# Redesigning an antibody Fv against an addiction module component

The starting design was an antibody Fv modelled against a helical, largely acidic face of its target, an addiction module component. All structures and outcomes here were predicted by computation, and none was measured.

Target: MSDELVAELEQIQAAYKAAVEAWIVAIKEEEALVSTAPKSIEDIDKWEDAHFREDDARNKVIELKQQYEDGLREKFFNF

Starting design: VH: QVQLQESGPGLVKPSQTLSLTCSFSGFSSSASLGRLGWIRQPSGKGLEWLAHIGFFGSKDYNPSLKSRLTISKDTSKNQVSLKITSVTAADTAVYFCAHRLAGSHYFDYWGQGTLVTVSS VL: DIQMTQSTSSLSASVGDRVTITCRASQSVLKFLNWYQQKPGKAVKLLIYYTSRLESGVPSRFSGSGSGTDYTLTISSLQQEDFATYFCQQTLDDPTTFGQGTKLEIK

Predicted structure:
């Protein structure tokens, strides 16, 4: 098992953690908008934009998780 | 079929404001919408992302240029606009309008670009 | 900002050749790396996203690989329509940044 693979896994893990933290922020921002009953089309639009930001953050988390799992398979199972 | 078309002034004098417009059409539903943005390419150089605006109005700007940029949209005309204030020769470039689908991190549709020259 | 460098600005090749275009990031981009094709007078076209995923409608002769700071676009058997400029893009960190391009010319 190479030191390079271990260092790469640590980089992915750190990026994954940061992406999850950003995703939690995006979820909270979206939730805050729905907690107040929408009063206008502009309120609905703000909520939709917040959902798109949450979608962007979630997709980055998904990609990093897959990359980390693939790296763990290589490190421990060689496939 | 998604179409994006840039329109710009061609020539702008230094210190003035550069205004660009992107007309868009052919998006099939709100679920395929995402962000429309501006990317520029100075002659012989790489592409530089400037800004994008979400279908519902959220805005993001390149931090290095944010103080000079304003992105906006006019939904009644299917247009997105970008203004760059206090232009210099460094702002001479081909300007592209490009689409980024919600949830993606790549630009799936681009316009053909419009050349803007900043010259006395 | 993460700088993307395409060290080769111009590359000459013949139809049928295997062509490799490289892109280097100033720091690891963890496979958040896309490739685009630009032809004069035409809209830029996405070829590959997330290092190796082929966009719908892109011929299978295009492939991508890489990790960390070093990424490649490969055309396995060059066709006449493949003469163009190719750009990489990182999407790990904001702002997203692009390479300066590699122009592929007919020999």
């Amino acid at each position: 098992m190479s030191d390079e693979l271990v260092a790469e896994l640590e980089q992915i893990q750190a990026a994954y953690k940061a992406a999850v933290e950003a995703w939690i922020v995006a979820i909270k921002e979206e939730e805050a908008l729905v907690s107040t009953a929408p009063k206008s089309i502009e309120d609905i639009d703000k909520w939709e934009d917040a959902h798109f930001r949450e979608d962007d953050a979630r997709n980055k988390v998904i990609e990093l998780k897959q990359q980390y799992e693939d790296g763990l398979r290589e490190k421990f199972f060689n496939f | 079929q998604v179409q994006l078309q840039e329109s710009g002034p061609g020539l702008v004098k230094p210190s003035q404001t550069l205004s660009l417009t992107c007309s868009f059409s052919g998006f099939s539903s709100s679920a395929s919408l995402g962000r429309l943005g501006w990317i520029r390419q100075p002659s012989g150089k790489g592409l530089e992302w400037l800004a994008h605006i979400g279908f519902f109005g959220s805005k993001d700007y390149n931090p290095s240029l944010k103080s000079r940029l304003t992105i906006s949209k006019d939904t009644s005309k299917n247009q997105v606009s970008l203004k760059i204030t206090s232009v210099t020769a460094a702002d001479t470039a081909v300007y592209f309008c490009a689409h980024r689908l919600a949830g993606s991190h790549y630009f799936d549709y681009w316009g053909q670009g419009t050349l803007v020259t900043v010259s006395s | 900002d993460i700088q993307m460098t395409q060290s080769t600005s111009s590359l000459s090749a013949s139809v049928g050749d295997r062509v490799t275009i490289t892109c280097r990031a100033s720091q690891s981009v963890l496979k958040f790396l896309n490739w685009y094709q630009q032809k004069p007078g035409k809209a830029v076209k996405l070829l590959i996203y997330y290092t190796s995923r082929l966009e719908s409608g892109v011929p299978s002769r295009f492939s991508g690989s890489g990790s960390g700071t070093d990424y490649t676009l490969t055309i396995s058997s060059l066709q006449q329509e493949d003469f163009a400029t190719y750009f990489c893009q990182q999407t790990l960190d904001d702002p997203t940044t692009f390479g300066q391009g590699t122009k592929l010319e007919i020999k």

Numbering is sequential along each chain. Binder residues carry VH or VL, and residues without a prefix are the target's.

In CDR-H2, VH F56 lay against D45, E48, D49 and F52. VH R35 and VH R100 formed salt bridges with D56, while VH G103 made backbone hydrogen bonds to D56 and N59. Farther along, VL F32 covered K60, E63 and L64, and VL Y50 reached E63 and Q67. This design was the first reference, meaning the best so far, on which each step was built and judged.

## Step 1: VH R35M + VL S28H

VH R35 paired with D56 but sat near the like-charged R53, while VL S28 grazed Q11. The variant scored below the reference and could not be placed confidently. Losing the salt bridge may have outweighed any relief from repulsion, though neither substitution was tested alone.

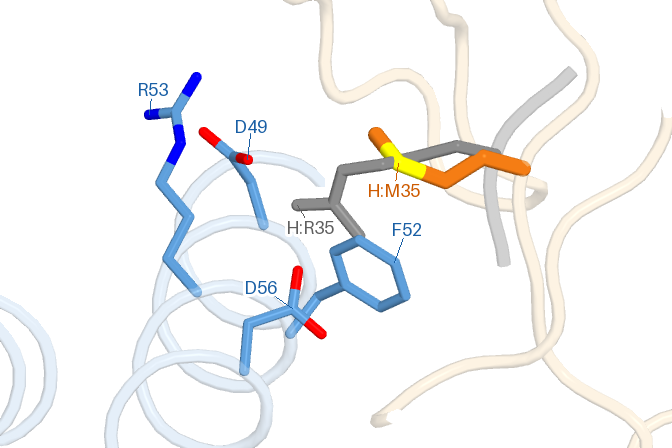
VH R35M near D49, F52, R53 and D56, with the old side chain gray, the new one orange and target residues blue. Dashes in these pictures mark polar contacts in a single prediction; only those that persist from model to model count as bonds in the text.

## Step 2: VH A102T + VH H105W

In CDR-H3, VH A102 touched F52, and VH H105 rested on D56, hydrogen-bonding to its backbone. Predicted binding was essentially unchanged. Threonine still touched F52, and tryptophan met D56 and K60 without the hydrogen bond. VL Y50 also lost its bond to the E63 backbone, so gains and losses may have cancelled.

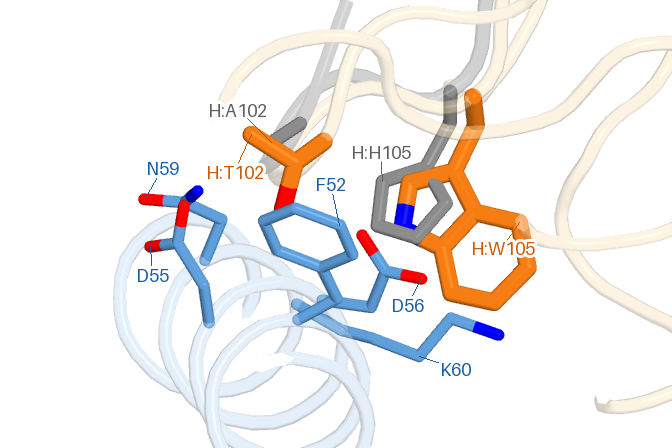
VH A102T + VH H105W beside F52, D56 and K60.

## Step 3: VH D60W

VH D60, in CDR-H2, formed a salt bridge with R53. Replacing it reduced predicted binding, and no reliable pose emerged. The lost charge pair or tryptophan's bulk could have been responsible.

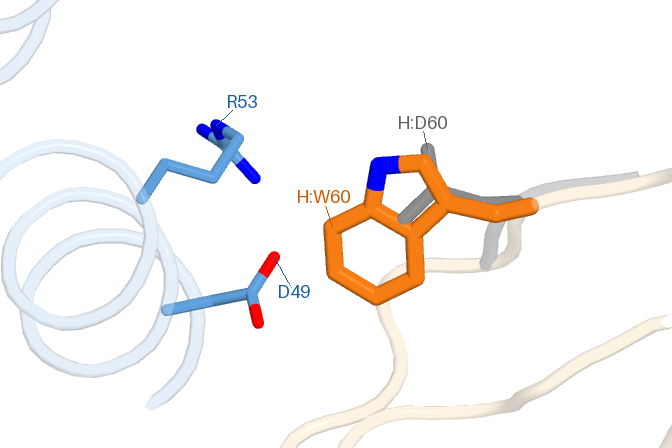
VH D60W near D49 and R53.

## Step 4: VH S30E

VH S30, in CDR-H1, only brushed F52. The variant ranked about level with the reference. Glutamate found no lasting partner, suggesting that this peripheral position contributed little.

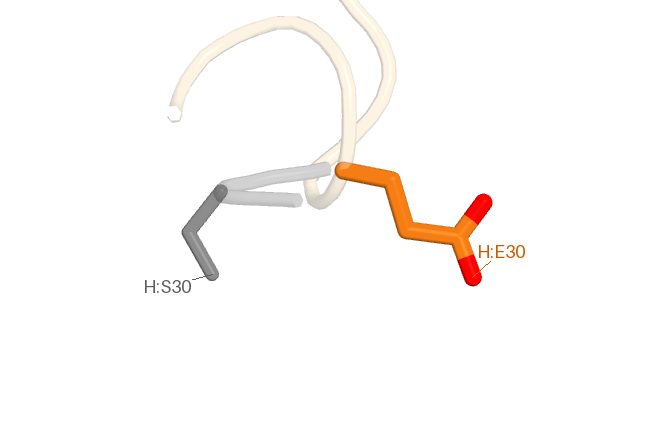
VH S30E, with no target residue close enough to draw.

## Step 5: VH R100Y + VL F32Y

VH R100 paired with D56, and VL F32 covered K60, E63 and L64. The predicted effect was roughly neutral, but the pose changed. VH Y100 had no steady contact, while VL Y32 lay against F52 and D55, hydrogen-bonding to the latter. The new arrangement may have compensated for the lost contacts.

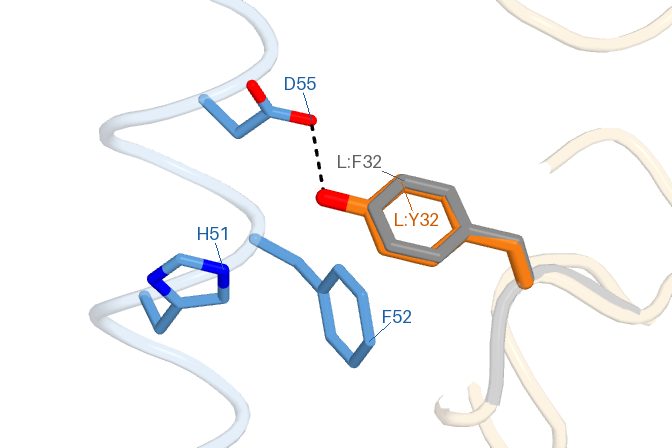
VL F32Y near H51, F52 and D55, with the old binder overlaid on the new pose.

## Step 6: VH S58K + VL E55Q

VH S58 sat against D49 and made a backbone hydrogen bond to it, whereas VL E55 had no consistent contact. The pair ranked lower. Lysine might seem suited to an acidic patch, but without a trustworthy pose the contacts offered no explanation.

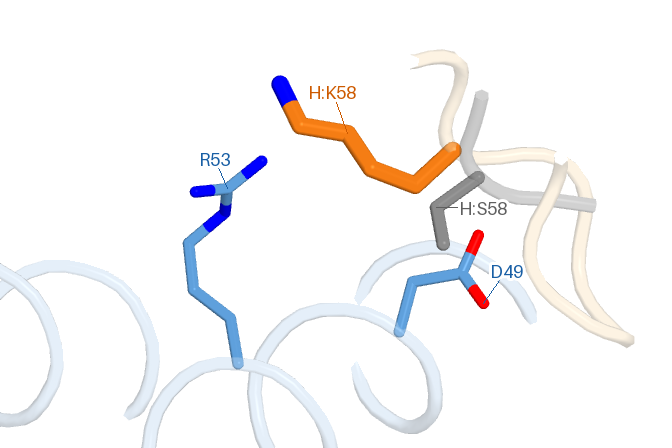
VH S58K beside D49 and R53.

## Step 7: VH S30D + VH S58R

VH S30 skimmed F52, and VH S58 contacted D49. Predicted binding was reduced, and the pose was uncertain. Together with step 6, this suggested that long, positive side chains fit poorly at VH 58, perhaps because R53 was nearby. Both steps included a second substitution, however.

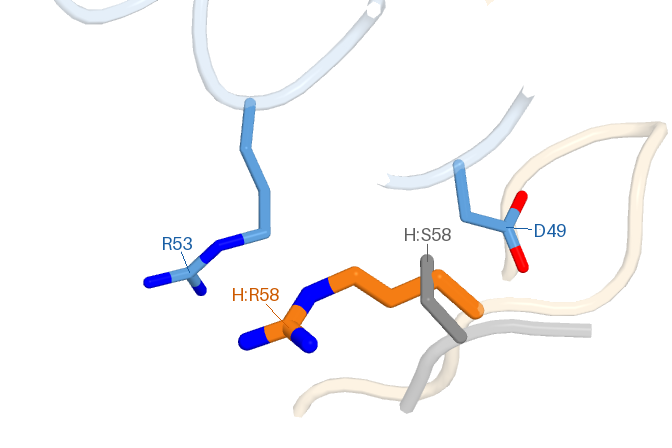
VH S58R beside D49 and R53.

## Step 8: VL L30Q

In CDR-L1, VL L30 touched I12 and L64 and made a backbone hydrogen bond to Q67. The variant scored about the same as the reference. The pose shifted, leaving glutamine without a steady contact, so leucine's hydrophobic contacts appeared dispensable in that arrangement.

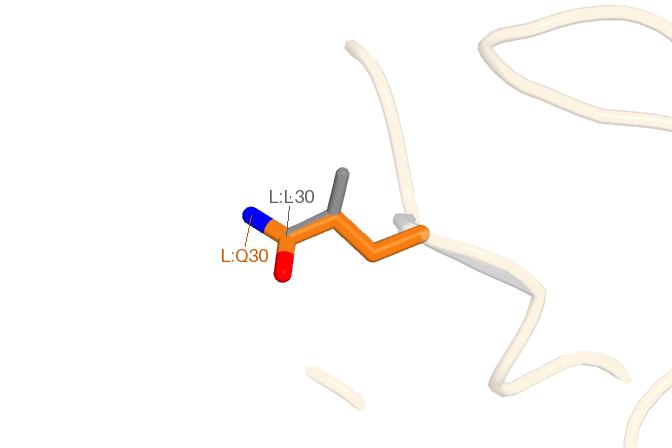
VL L30Q, with the old binder overlaid on the new pose and no target residue near enough to draw.

## Step 9: VH S58A + VL T96W

VH S58 leaned on D49, while VL T96, in CDR-L3, had no regular target partner. This pair scored above the starting design and became the reference.

Alanine nestled against D45, E48 and D49, with a backbone hydrogen bond to E48, while tryptophan made no steady contact. VH F55 gained a backbone bond to E48, VH F56 exchanged F52 for I44, and VH R35 picked up F52. The VH D60 salt bridge and the VL Y50 bond to the E63 backbone disappeared. A small, nonpolar side chain may have let CDR-H2 settle better, although VL W96 could have helped indirectly.

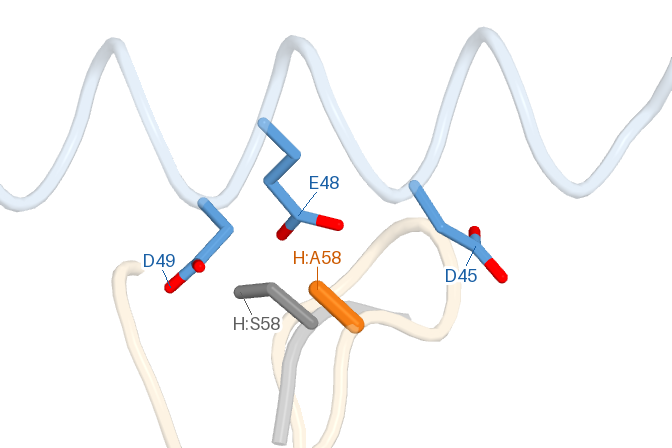
VH S58A near D45, E48 and D49, with the old binder overlaid on the new pose.

## Step 10: VL F32R

The ring of VL F32 lay across K60, E63 and L64. The predicted effect of arginine was negative. In an altered pose, it touched F52 and formed a salt bridge with D55. A positive charge probably suited the site beside K60 less well than an aromatic ring.

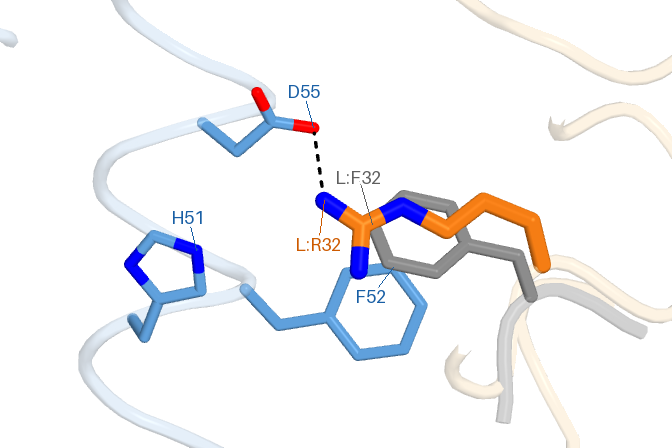
VL F32R near H51, F52 and D55, with the old binder overlaid on the new pose.

## Step 11: VH G103M

VH G103 linked the CDR-H3 backbone to D56 and N59 through hydrogen bonds. Methionine scored far below the reference and yielded no dependable pose. Glycine allows close approach and unusual backbone angles, and a large side chain likely disrupted one or both.

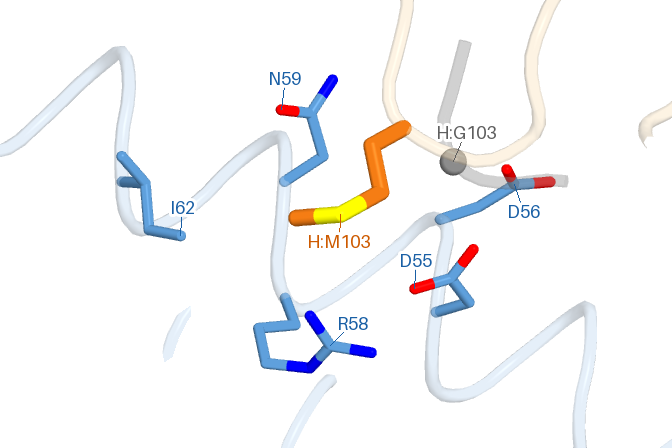
VH G103M among D55, D56, R58, N59 and I62.

## Step 12: VH S32F + VH H105F

VH S32, in CDR-H1, had no steady contact, while VH H105 now touched K60 and bonded to the D56 backbone. Predicted binding improved, and both substitutions were carried forward.

VH F105 lay against D56, N59 and K60, and VL Y50 regained hydrogen bonds to Q67 and the E63 backbone. The new CDR-H3 ring plausibly suited the hydrocarbon stretch of K60. VH F32 made no lasting contact, but an indirect contribution remained possible.

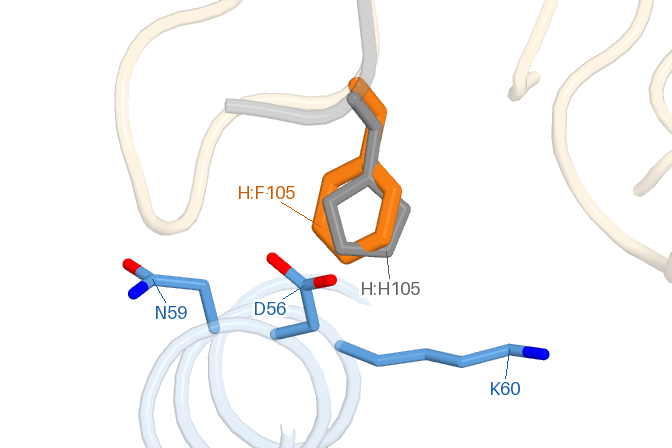
VH H105F beside D56, N59 and K60.

## Step 13: VH F105Y

This substitution added a hydroxyl to the ring resting on D56, N59 and K60. It was predicted to destabilize the complex. Tyrosine bonded to the D56 backbone but lost N59, and VL Y50 lost both hydrogen bonds as VL K31 gained contact with Q67. As with histidine, bonding to D56 may have come at the expense of a better overall fit.

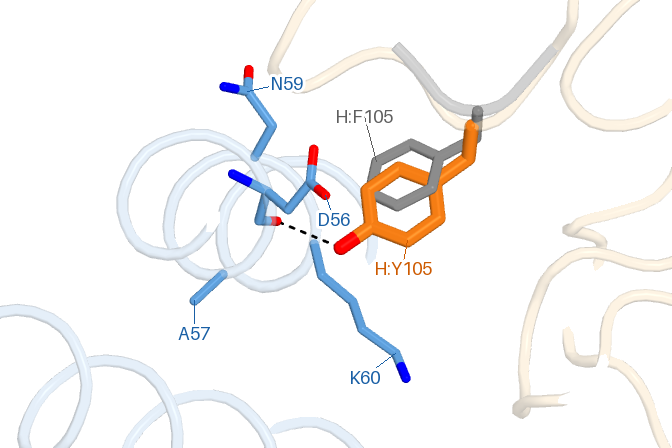
VH F105Y near D56, A57, N59 and K60.

## Step 14: VL Y50L

In CDR-L2, VL Y50 pressed against E63 and hydrogen-bonded to its backbone and to Q67. Leucine ranked higher and joined the reference. It kept the E63 contact without either bond, while VH F105 lost contact with D56. The contacts did not readily explain the gain, though a smaller hydrophobic side chain may have fitted more easily.

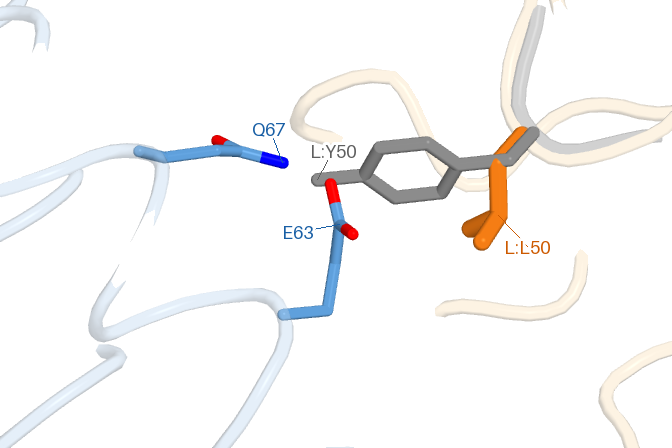
VL Y50L beside E63 and Q67.

## Step 15: VH F55K + VH A58S

Both VH F55 and VH A58 made backbone hydrogen bonds to E48, and the alanine also sat against E48 and D49. The variant scored below the reference. Lysine found no steady partner, and serine bonded to D49. VH F56 gained D45 but lost I44, W47 and its bond to E48. Either substitution could have unseated the loop.

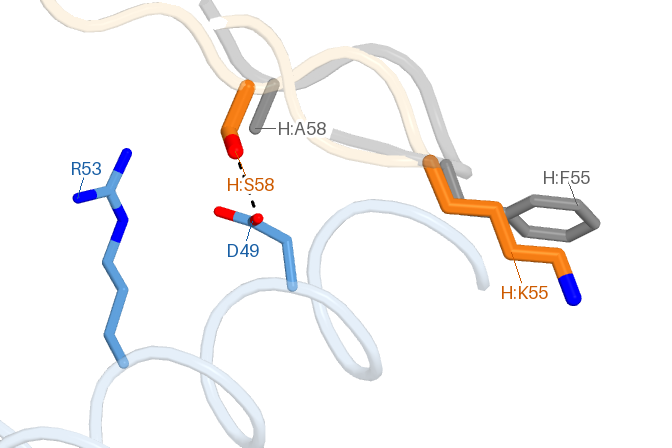
VH F55K + VH A58S with D49 and R53, the old binder overlaid on the new pose.

## Step 16: VH A58S + VL L50Y

These substitutions restored the starting residues where VH A58 met E48 and D49 and VL L50 met E63. Predicted binding was reduced. Serine only grazed D49 and R53, while tyrosine touched E63 and bonded to Q67. Undoing step 14 could have accounted for the drop, so serine's share remained uncertain.

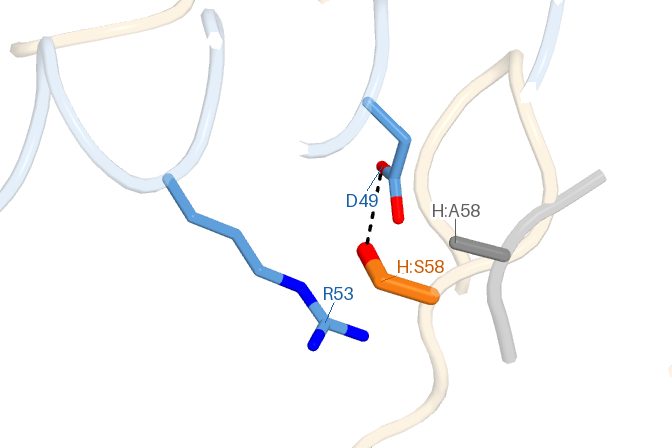
VH A58S near D49 and R53, with the old binder overlaid on the new pose.

## The final design

The best design came from step 14 and carried VH S32F + VH S58A + VH H105F + VL Y50L + VL T96W. It ranked far higher than the start, with a moderately confident predicted interface.

Final design: VH: QVQLQESGPGLVKPSQTLSLTCSFSGFSSSAFLGRLGWIRQPSGKGLEWLAHIGFFGAKDYNPSLKSRLTISKDTSKNQVSLKITSVTAADTAVYFCAHRLAGSFYFDYWGQGTLVTVSS VL: DIQMTQSTSSLSASVGDRVTITCRASQSVLKFLNWYQQKPGKAVKLLIYLTSRLESGVPSRFSGSGSGTDYTLTISSLQQEDFATYFCQQTLDDPWTFGQGTKLEIK

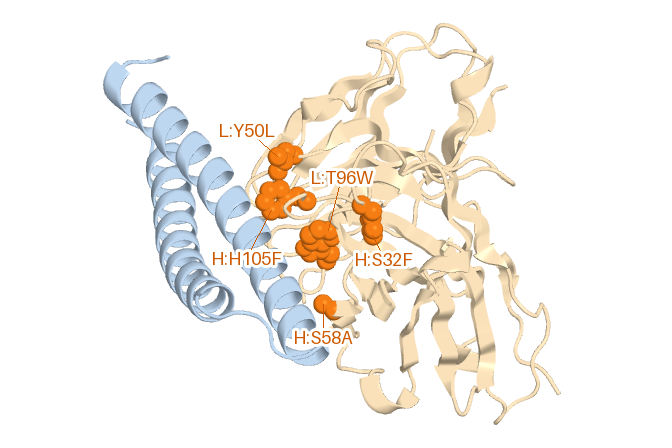
The final complex, with the target pale blue, the binder pale orange and substituted side chains as orange spheres.

## What this target wants

The predictions favored close backbone approach, with VH 55 to 58 bonding to E48 and VH G103 to D56 and N59. That argued for glycine at VH 103 and, less certainly, alanine at VH 58.

Despite the target's charge, nonpolar side chains carried much of the favored interface: VH F56 on I44 and W47, VH F105 on N59 and K60, VL F32 across K60, E63 and L64, and VL L50 on E63. Positive charge had specific places, with VH R35 and VH R100 pairing with D56, and VL R53 with E63.

The predictions argued most strongly against bulk at VH 103. They also disfavored tryptophan at VH 60, arginine at VL 32 and probably long, positive residues at VH 58. At VH 105 and VL 50, they preferred nonpolar packing to tyrosine's extra hydrogen bonds.